A helical surface crowded with charges of both signs poses an awkward problem for an antibody. Each charged side chain that becomes buried gives up water and needs a partner in return, yet a group that attracts one residue may repel its neighbour. The site studied here, on a DUF507 family protein from Ignavibacteriota, mixed glutamate, lysine and arginine with nonpolar side chains in this way.

The target sequence was: MKLVFNLEDKVSILLGEKSVNSNVIKSLEEELEFNEELRNEYFVQKTIKSLLKKRLKISFSTDERRKELLKKIYLEKLSNK

The starting antibody Fv was: VH: QVQLQESGAELVRPGASVKLSCKASGYTFTDFIINWVKQRPGQGLEWIGNIIFGNGNTNYNQKFKDKATLTVDKSSNTAYIQLSSPTSEDSAVYYCTRESPTRFYWGQGTTLTVSA VL: DIQLTQSPALMSASPGEKVTMTCSASSSVDDVYWYQQKPRSSPKPWIYLTNRLESGVPARFSGSGSGTSYSLTISSMEAEDAATYYCQQVDGFYITFGGGTKLELK

A model of the two together, with the target as the first chain:
């Protein structure tokens, strides 16, 4: 294992897009607790993936669009901008 | 690591307001979510709502919005659930859970008994 | 609200049998979380993010699924696995739980 992963690799591992040892995954999950940059990027990429999946739905209600907006606001508040 | 310590068991009369607590320790960032979950004897898990520690914002299950009030005290890292006008239907174990980016940490639960 | 339906509500398995239980969502969810609960105990986190085992969970357990269909599998039943299992999902801020599958030792 390399001593350092770049930000993009860490997020890919956390999202399950790369097959790695479970100890590496758990170490990165612990890093999410104290590394704000990693945590913010993880949430952004996870939200993008979730929103892209939802584009395949037949229809959206106004309430569903509001929920998605509130989630984006929540993520912005957690990023402590 | 993350630990959640909930208040001790409570026995209350119907209508007597009650406030249960959940103290968080071992966390490394200041803004996190505490969820509250109810479990009646022999029954499943119900999500009551949550509170965002950093700003006090709450989200409620519609079923509980007139029953439960969620608050936080940031100086003591403690979250609270207050139950208004308890009835026997409120007799249950109440769990707090801390939502991390990938998983959930659970407290041991607080048993509330509302005497008939 | 996303509803989670667990199937079956009650099942039995002999030691050594493969066990599979399901969690179906009323609309697509990103991940499911599983909890093991024994009588007079709090729920224990068991599987998170669909397929990741919590620390201390035996390797005979696995989780899988996507979209609206998720499952928990025990490759070989052991007596200590008898418990009630709950699934959970998160949709933005909102959490829902399945009704549970009670797994008994036959």
């Amino acid at each position: 294992m390399k001593l350092v992963f770049n930000l993009e690799d860490k997020v890919s591992i956390l999202l399950g897009e790369k097959s790695v040892n479970s100890n590496v995954i758990k170490s990165l999950e612990e890093e999410l607790e104290f590394n704000e940059e990693l945590r913010n990027e993880y949430f952004v990429q996870k939200t993008i993936k979730s929103l892209l999946k939802k584009r395949l739905k037949i229809s959206f209600s106004t309430d569903e669009r509001r929920k998605e907006l509130l989630k984006k606001i929540y993520l912005e508040k957690l990023s402590n901008k | 690591q993350v630990q959640l310590q909930e208040s001790g068991a409570e026995l209350v009369r119907p209508g007597a307001s009650v406030k249960l607590s959940c103290k968080a320790s071992g966390y490394t960032f200041t803004d996190f979510i505490i969820n509250w979950v109810k479990q009646r004897p022999g029954q499943g898990l119900e999500w009551i709502g949550n509170i965002i520690f950093g700003n006090g914002n709450t989200n409620y299950n519609q079923k509980f919005k007139d029953k439960a009030t969620l608050t936080v005290d940031k100086s003591s890292n403690t979250a609270y659930i207050q139950l208004s006008s308890p009835t026997s239907e409120d007799s249950a174990v109440y769990y707090c859970t801390r939502e991390s980016p990938t998983r959930f940490y659970w407290g041991q639960g607080t048993t509330l008994t509302v005497s008939a | 609200d996303i509803q989670l339906t667990q199937s079956p509500a009650l099942m039995s398995a002999s030691p050594g049998e493969k066990v599979t239980m399901t969690c179906s969502a009323s609309s697509s969810v990103d991940d499911v979380y599983w909890y093991q609960q024994k009588p007079r105990s709090s729920p224990k986190p068991w599987i998170y993010l669909t397929n990741r085992l919590e620390s201390g969970v035996p390797a005979r357990f696995s989780g899988s699924g996507s979209g609206t269909s998720y499952s928990l599998t025990i490759s070989s039943m052991e007596a200590e696995d008898a418990a009630t299992y709950y699934c959970q999902q998160v949709d933005g801020f909102y959490i829902t739980f399945g009704g549970g599958t009670k797994l008994e030792l036959k």

All structures and changes in binding were computed by a predictive model, and none was measured. Residues are numbered sequentially along each chain, not by an antibody scheme. Antibody residues are marked heavy or light, and all others belong to the target.

## Mutant 1

The model's reading of heavy D31I, I33L and R98K was a large loss of affinity relative to the starting design. Heavy Asp31 and Ile33 had made no steady contact, whereas heavy Arg98, in CDR-H3, had formed a salt bridge with target Glu33. Lysine keeps the charge but lacks arginine's reach and hydrogen-bonding geometry. This may have mattered, although the mutant could not be placed reliably on the target and the mutations were not separated.

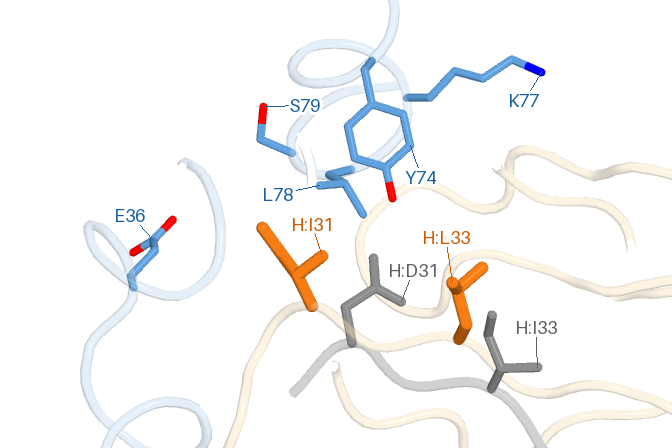
Heavy D31I and I33L are shown with old side chains in gray, new ones in orange, and target Glu36, Tyr74, Lys77 and Leu78 in blue. The close-ups each come from a single predicted structure, whose polar contacts are dashed; the discussion ignores those that don't recur across predictions.

## Mutant 2

Light D31Y, R52H and S55K were flagged by the model as probably binding far more loosely than the best design so far. Light Asp31 had paired with target Lys46, and light Ser55 had grazed Lys26. Light Arg52, in CDR-L2, had formed a salt bridge with target Glu29, hydrogen-bonded to the Leu14 backbone and rested against Ile25. No dependable pose emerged, plausibly because tyrosine and a mostly neutral histidine could not replace the charge pairs.

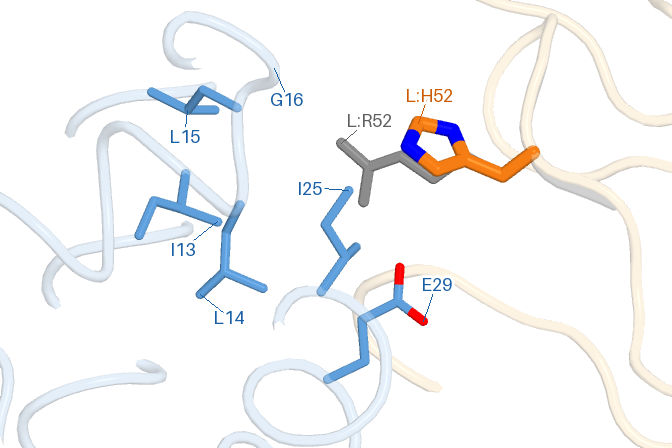
Light R52H is laid onto the earlier pose beside target Leu14, Ile25 and Glu29.

## Mutant 3

With heavy D31N and E99Q and light G92F, the antibody was predicted to bind far less readily. None of the original residues had held a steady contact, and the mutant's placement was uncertain, so the contacts did not explain the loss.

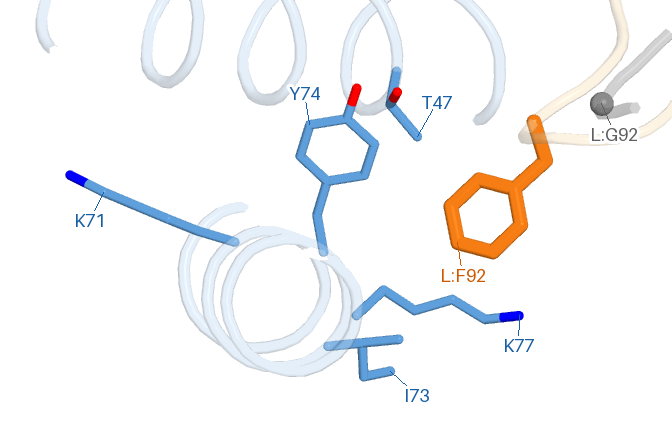
Light G92F is shown with target Thr47, Ile73, Tyr74 and Lys77.

## Mutant 4

Under heavy D31N and I33L and light G92F, the modelled interface became weaker. These positions lacked steady contact both before and after mutation. An indirect effect was possible, since replacing glycine with phenylalanine in CDR-L3 adds bulk and restricts the backbone.

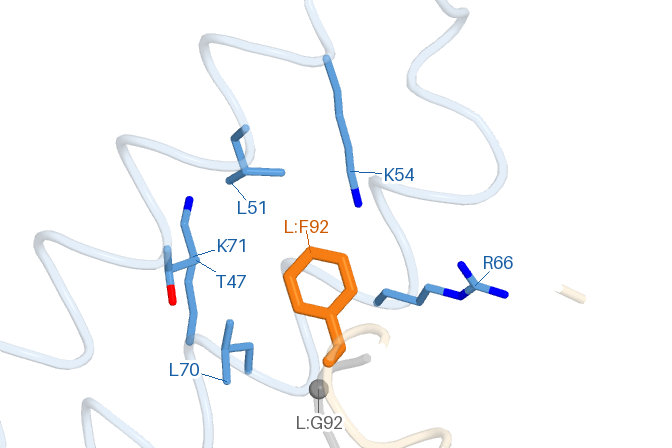
Light G92F is shown with target Thr47, Leu51, Lys54 and Leu70.

## Mutant 5

The antibody was changed by heavy D31N alone, and essentially no net effect on binding was predicted. The pose shifted, but neither aspartate nor its neutral amide engaged the target steadily from this CDR-H1 position. The losses in mutants 3 and 4 therefore probably involved the accompanying mutations. The starting design was retained.

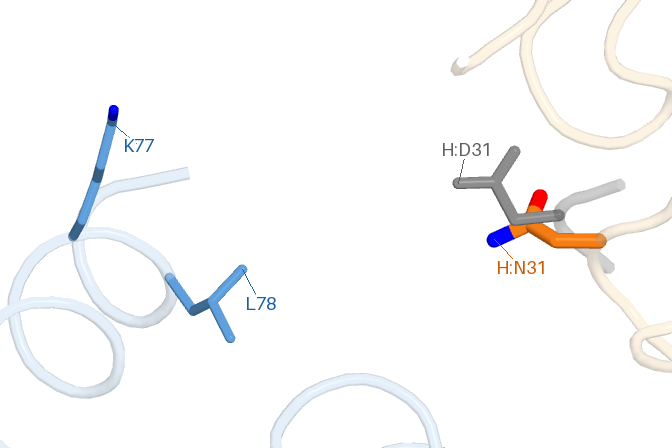
Heavy D31N is shown with target Lys77 and Leu78.

## Mutant 6

When the antibody underwent heavy F29D and T102N and light L53D, its complex was expected to form far less readily. Heavy Phe29 had brushed target Glu33, heavy Thr102 had lain against Glu29 and Tyr42, and the backbone of light Leu53 had hydrogen-bonded to Lys26. The new contacts could not be assigned. Phenylalanine at this point in CDR-H1 commonly supports the loop from within, so a charged replacement may have disturbed its shape.

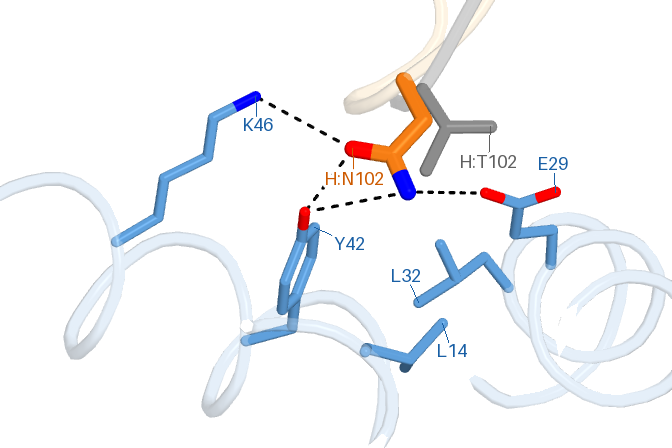
Heavy T102N is shown with target Glu29, Leu32 and Tyr42.

## Mutant 7

For heavy I52F and Y105N with light R52H, the prediction was a large drop in affinity, with no credible pose. Heavy Ile52 and Tyr105 had only skimmed target Leu78 and Glu33, respectively. Light Arg52 had been much more engaged, and its replacement here and in mutant 2 suggested that histidine was too short and too weakly charged to serve target Glu29.

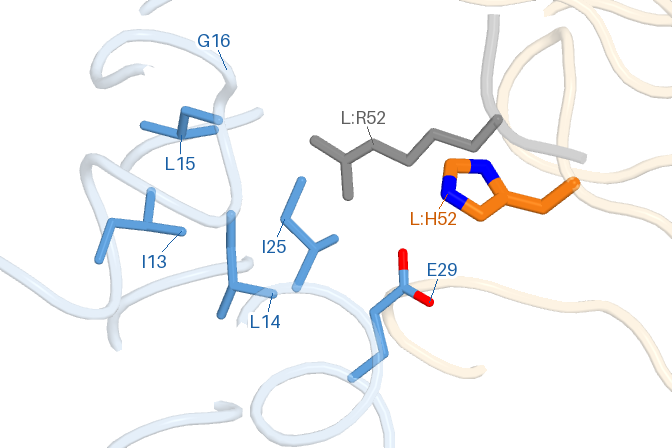
Light R52H is shown with target Leu14, Ile25 and Glu29.

## Mutant 8

Heavy I52V was flagged as probably indistinguishable in computed binding from the best design so far, and was not kept. In CDR-H2, isoleucine had scarcely reached target Leu78, whereas valine settled against it. Both are branched and nonpolar, which may explain the tolerance.

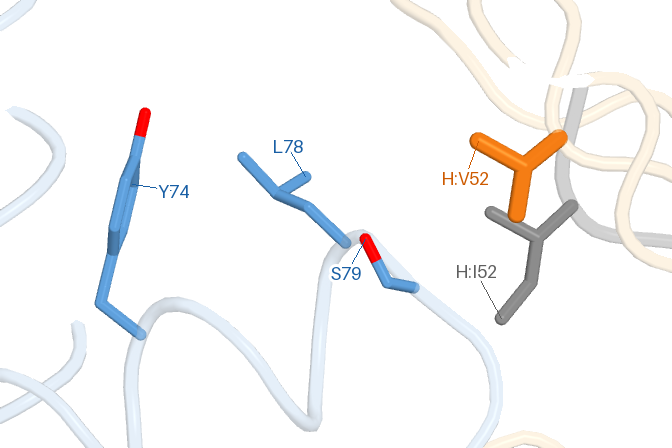
Heavy I52V is shown with target Tyr74, Leu78 and Ser79.

## Mutant 9

Carrying heavy T28V, P101K and T102Y, the antibody was predicted to bind much less readily. Heavy Thr28 had hydrogen-bonded to the backbone of target Glu33, which valine's side chain cannot do. In CDR-H3, heavy Pro101 had nestled among target Leu32, Arg39, Tyr42 and Phe43, with heavy Thr102 against Glu29 and Tyr42. A lysine near target Arg39 and a bulky ring beside it may have spoiled this fit, but there was no trustworthy pose to check.

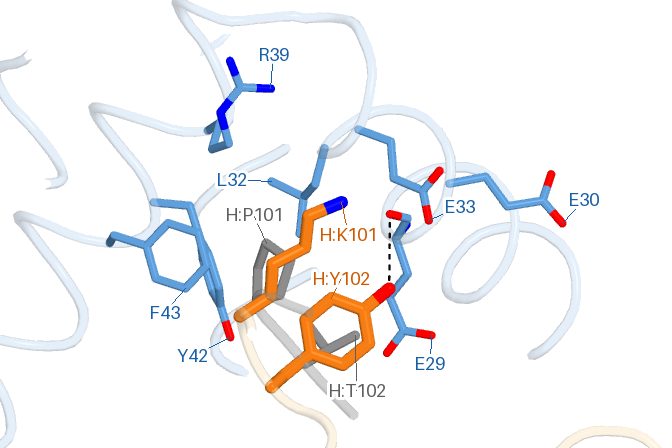
Heavy P101K and T102Y are shown with target Glu29, Leu32, Arg39, Tyr42 and Phe43.

## Mutant 10

Under light Y48E, the predicted interface became far weaker and the binding orientation uncertain. This framework tyrosine had both hydrogen-bonded to target Glu29 and lain against it. Glutamate removed the ring and would have set one carboxylate beside another, a likely source of repulsion. Here the loss could be assigned to a single mutation.

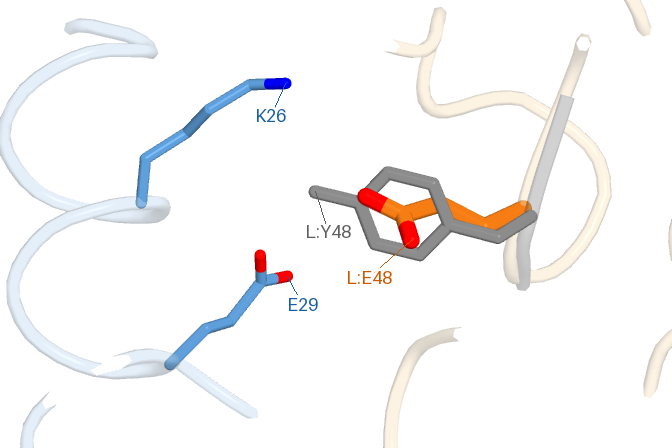
Light Y48E is laid onto the earlier pose beside target Lys26 and Glu29.

## Mutant 11

The antibody was changed by light L53Y, and what followed was a predicted enhancement of binding, making this the best design so far. Tyrosine kept the CDR-L2 backbone hydrogen bond to target Lys26, while heavy Arg103 lost its salt bridge with Glu29. The contacts thus left the gain unexplained.

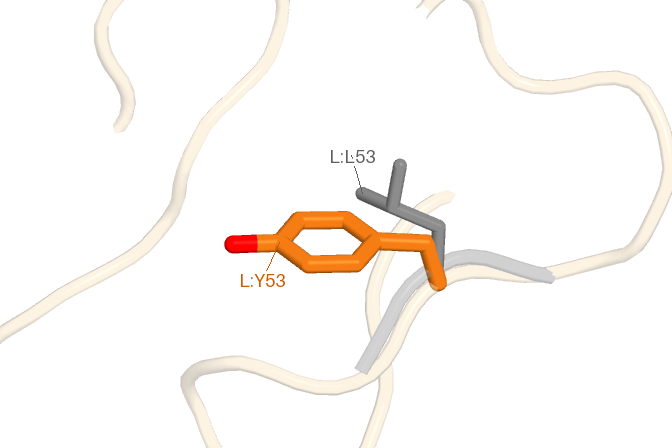
Light L53Y is shown with no target residue close enough to be drawn.

## Mutant 12

When this design underwent heavy N55G and light R52S and F93L, the complex was expected to form much less readily, and no reliable pose was found. Heavy Asn55 had been marginally in contact with target Ser79, and light Phe93 had leaned on Lys77, Leu78 and Asn80. Serine could hardly reproduce the reach of light Arg52 to target Glu29 and Leu14, although losing the aromatic ring may also have contributed.

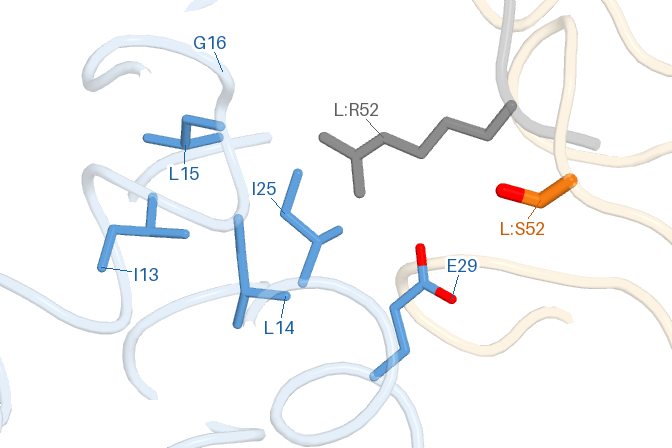
Light R52S is shown with target Leu14, Ile25 and Glu29.

## Mutant 13

The model's reading of heavy T102V was probably no real difference in affinity, and it was not carried forward. Valine lay against target Glu29 and Tyr42 as threonine had. Because it exchanges a hydroxyl for a methyl group at similar size, shape appeared to matter more here than hydrogen bonding.

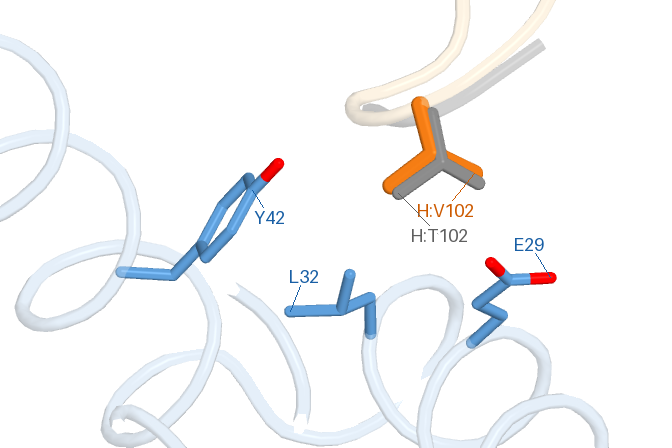
Heavy T102V is shown with target Glu29, Leu32 and Tyr42.

## Mutant 14

Light S28F, D30H and Y48H were flagged as far looser in predicted binding than the best design so far. Light Ser28 had grazed target Lys54, whereas phenylalanine rested on Ser50 and Lys53. Light Asp30 had hydrogen-bonded to target Ser50, whereas histidine lay against Leu15, Lys46 and Lys49. Light His48 preserved tyrosine's contacts with Glu29. Elsewhere, heavy Asn55 gained a hydrogen bond to the Leu78 backbone, and light Tyr53 lost its bond to Lys26. The new packing apparently did not compensate, perhaps because an acid suited this lysine-rich stretch better.

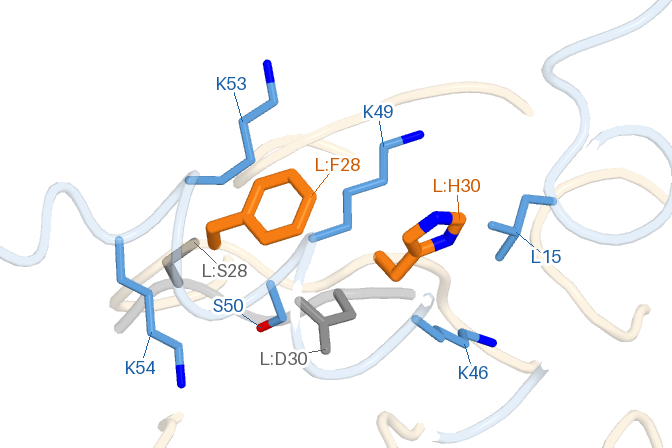
Light D30H and S28F are shown with target Leu15, Lys46, Lys49, Ser50 and Lys53.

## Mutant 15

With heavy Y105K, the antibody was predicted to bind about as before, and the mutation was not kept. The CDR-H3 tyrosine had only brushed target Glu33, and lysine made no steady contact. Placing an opposite charge nearby was not enough to create a salt bridge.

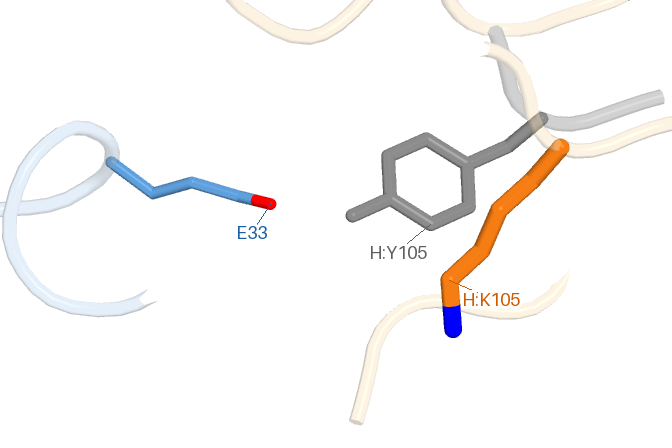
Heavy Y105K is shown with target Glu33.

## Mutant 16

Under heavy I52V and S100G and light G92R, the computed interface became stronger, and all three joined light L53Y in the best design so far. Heavy Ile52 had by now rested on target Leu78 and Ser79, and valine retained only Leu78. Heavy Gly100 grazed Glu33 as serine had. Light Arg92 made a backbone hydrogen bond to target Lys77, which glycine had scarcely reached.

Elsewhere, heavy Glu99 gained a salt bridge with Lys77, heavy Ile33 met Leu78, and heavy Pro101 met Glu33, suggesting that the loops had resettled. Heavy I52V had been neutral alone in the starting design, but no single mutation could be credited.

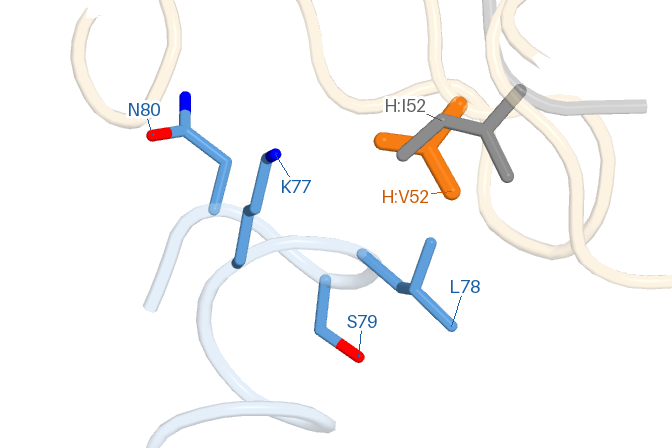
Heavy I52V is shown with target Lys77, Leu78, Ser79 and Asn80.

## Mutant 17

The antibody was changed by heavy I33T, V52I and F53K. Enhanced binding was predicted, and the mutations were kept. Heavy Thr33 and the restored heavy Ile52 gave up their predecessors' contacts with target Leu78, while heavy Lys53 lay against Asn80, where phenylalanine had made no steady contact.

The pose shifted: heavy Asp31 formed a salt bridge with target Arg39, heavy Phe32 replaced heavy Phe29 against that arginine, and heavy Asn57 lost its hydrogen bond and packing with Ser79. The gain may have reflected this new seating of CDR-H1, although the mutations' separate contributions were unknown.

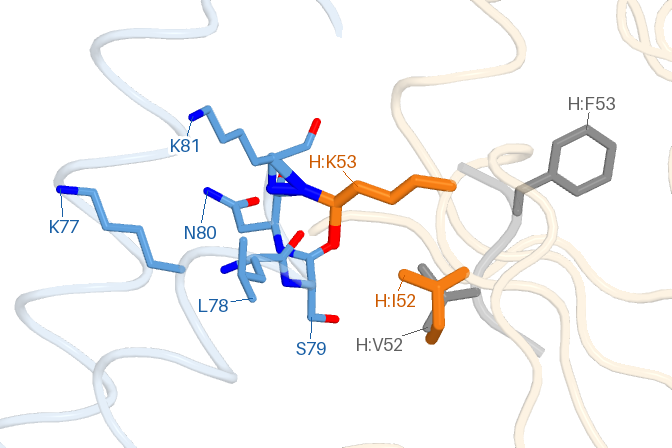
Heavy F53K and V52I are shown with target Leu78, Ser79, Asn80 and Lys81.

## The resulting design

Mutant 17 was the best design overall, differing from the start by heavy I33T, F53K and S100G and light L53Y and G92R. Its predicted binding was far better than that of the starting design, with moderate confidence in the modelled interface.

Its sequence was: VH: QVQLQESGAELVRPGASVKLSCKASGYTFTDFTINWVKQRPGQGLEWIGNIIKGNGNTNYNQKFKDKATLTVDKSSNTAYIQLSSPTSEDSAVYYCTREGPTRFYWGQGTTLTVSA VL: DIQLTQSPALMSASPGEKVTMTCSASSSVDDVYWYQQKPRSSPKPWIYLTNRYESGVPARFSGSGSGTSYSLTISSMEAEDAATYYCQQVDRFYITFGGGTKLELK

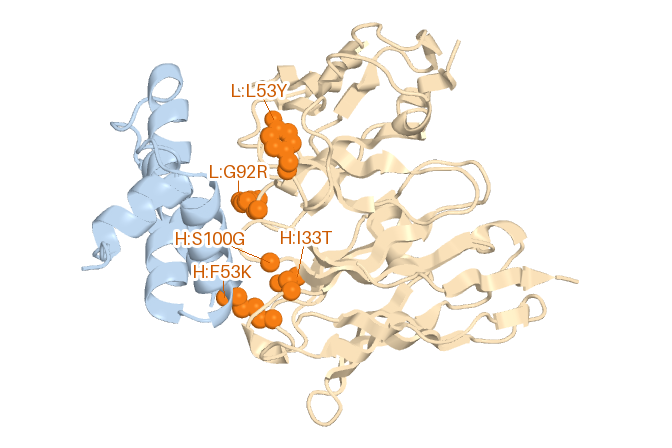
The final complex is shown with the target in pale blue, the antibody in pale orange, and side chains that differ from the start as orange spheres.

The predictions favored keeping matched partners for the target's charges. Target Glu29 was served by light Tyr48, light Arg52 and heavy Arg103, and Glu33 by heavy Arg98. Aspartates suited the basic regions, with light Asp31 at Lys46, light Asp30 at Ser50 and, in the final pose, heavy Asp31 at Arg39. Near target Leu32 and Tyr42, compact side chains were favored: proline at heavy 101, and threonine or valine at heavy 102. Tyrosine at light 53 was the only gain isolated to one mutation, and the other gains came from grouped mutations at less engaged positions.

The predictions argued most directly against an acid at light 48, facing target Glu29. They also disfavored mutants that replaced the salt-bridging residues or enlarged heavy 101 and 102, although those mutations were only ever tested in combination.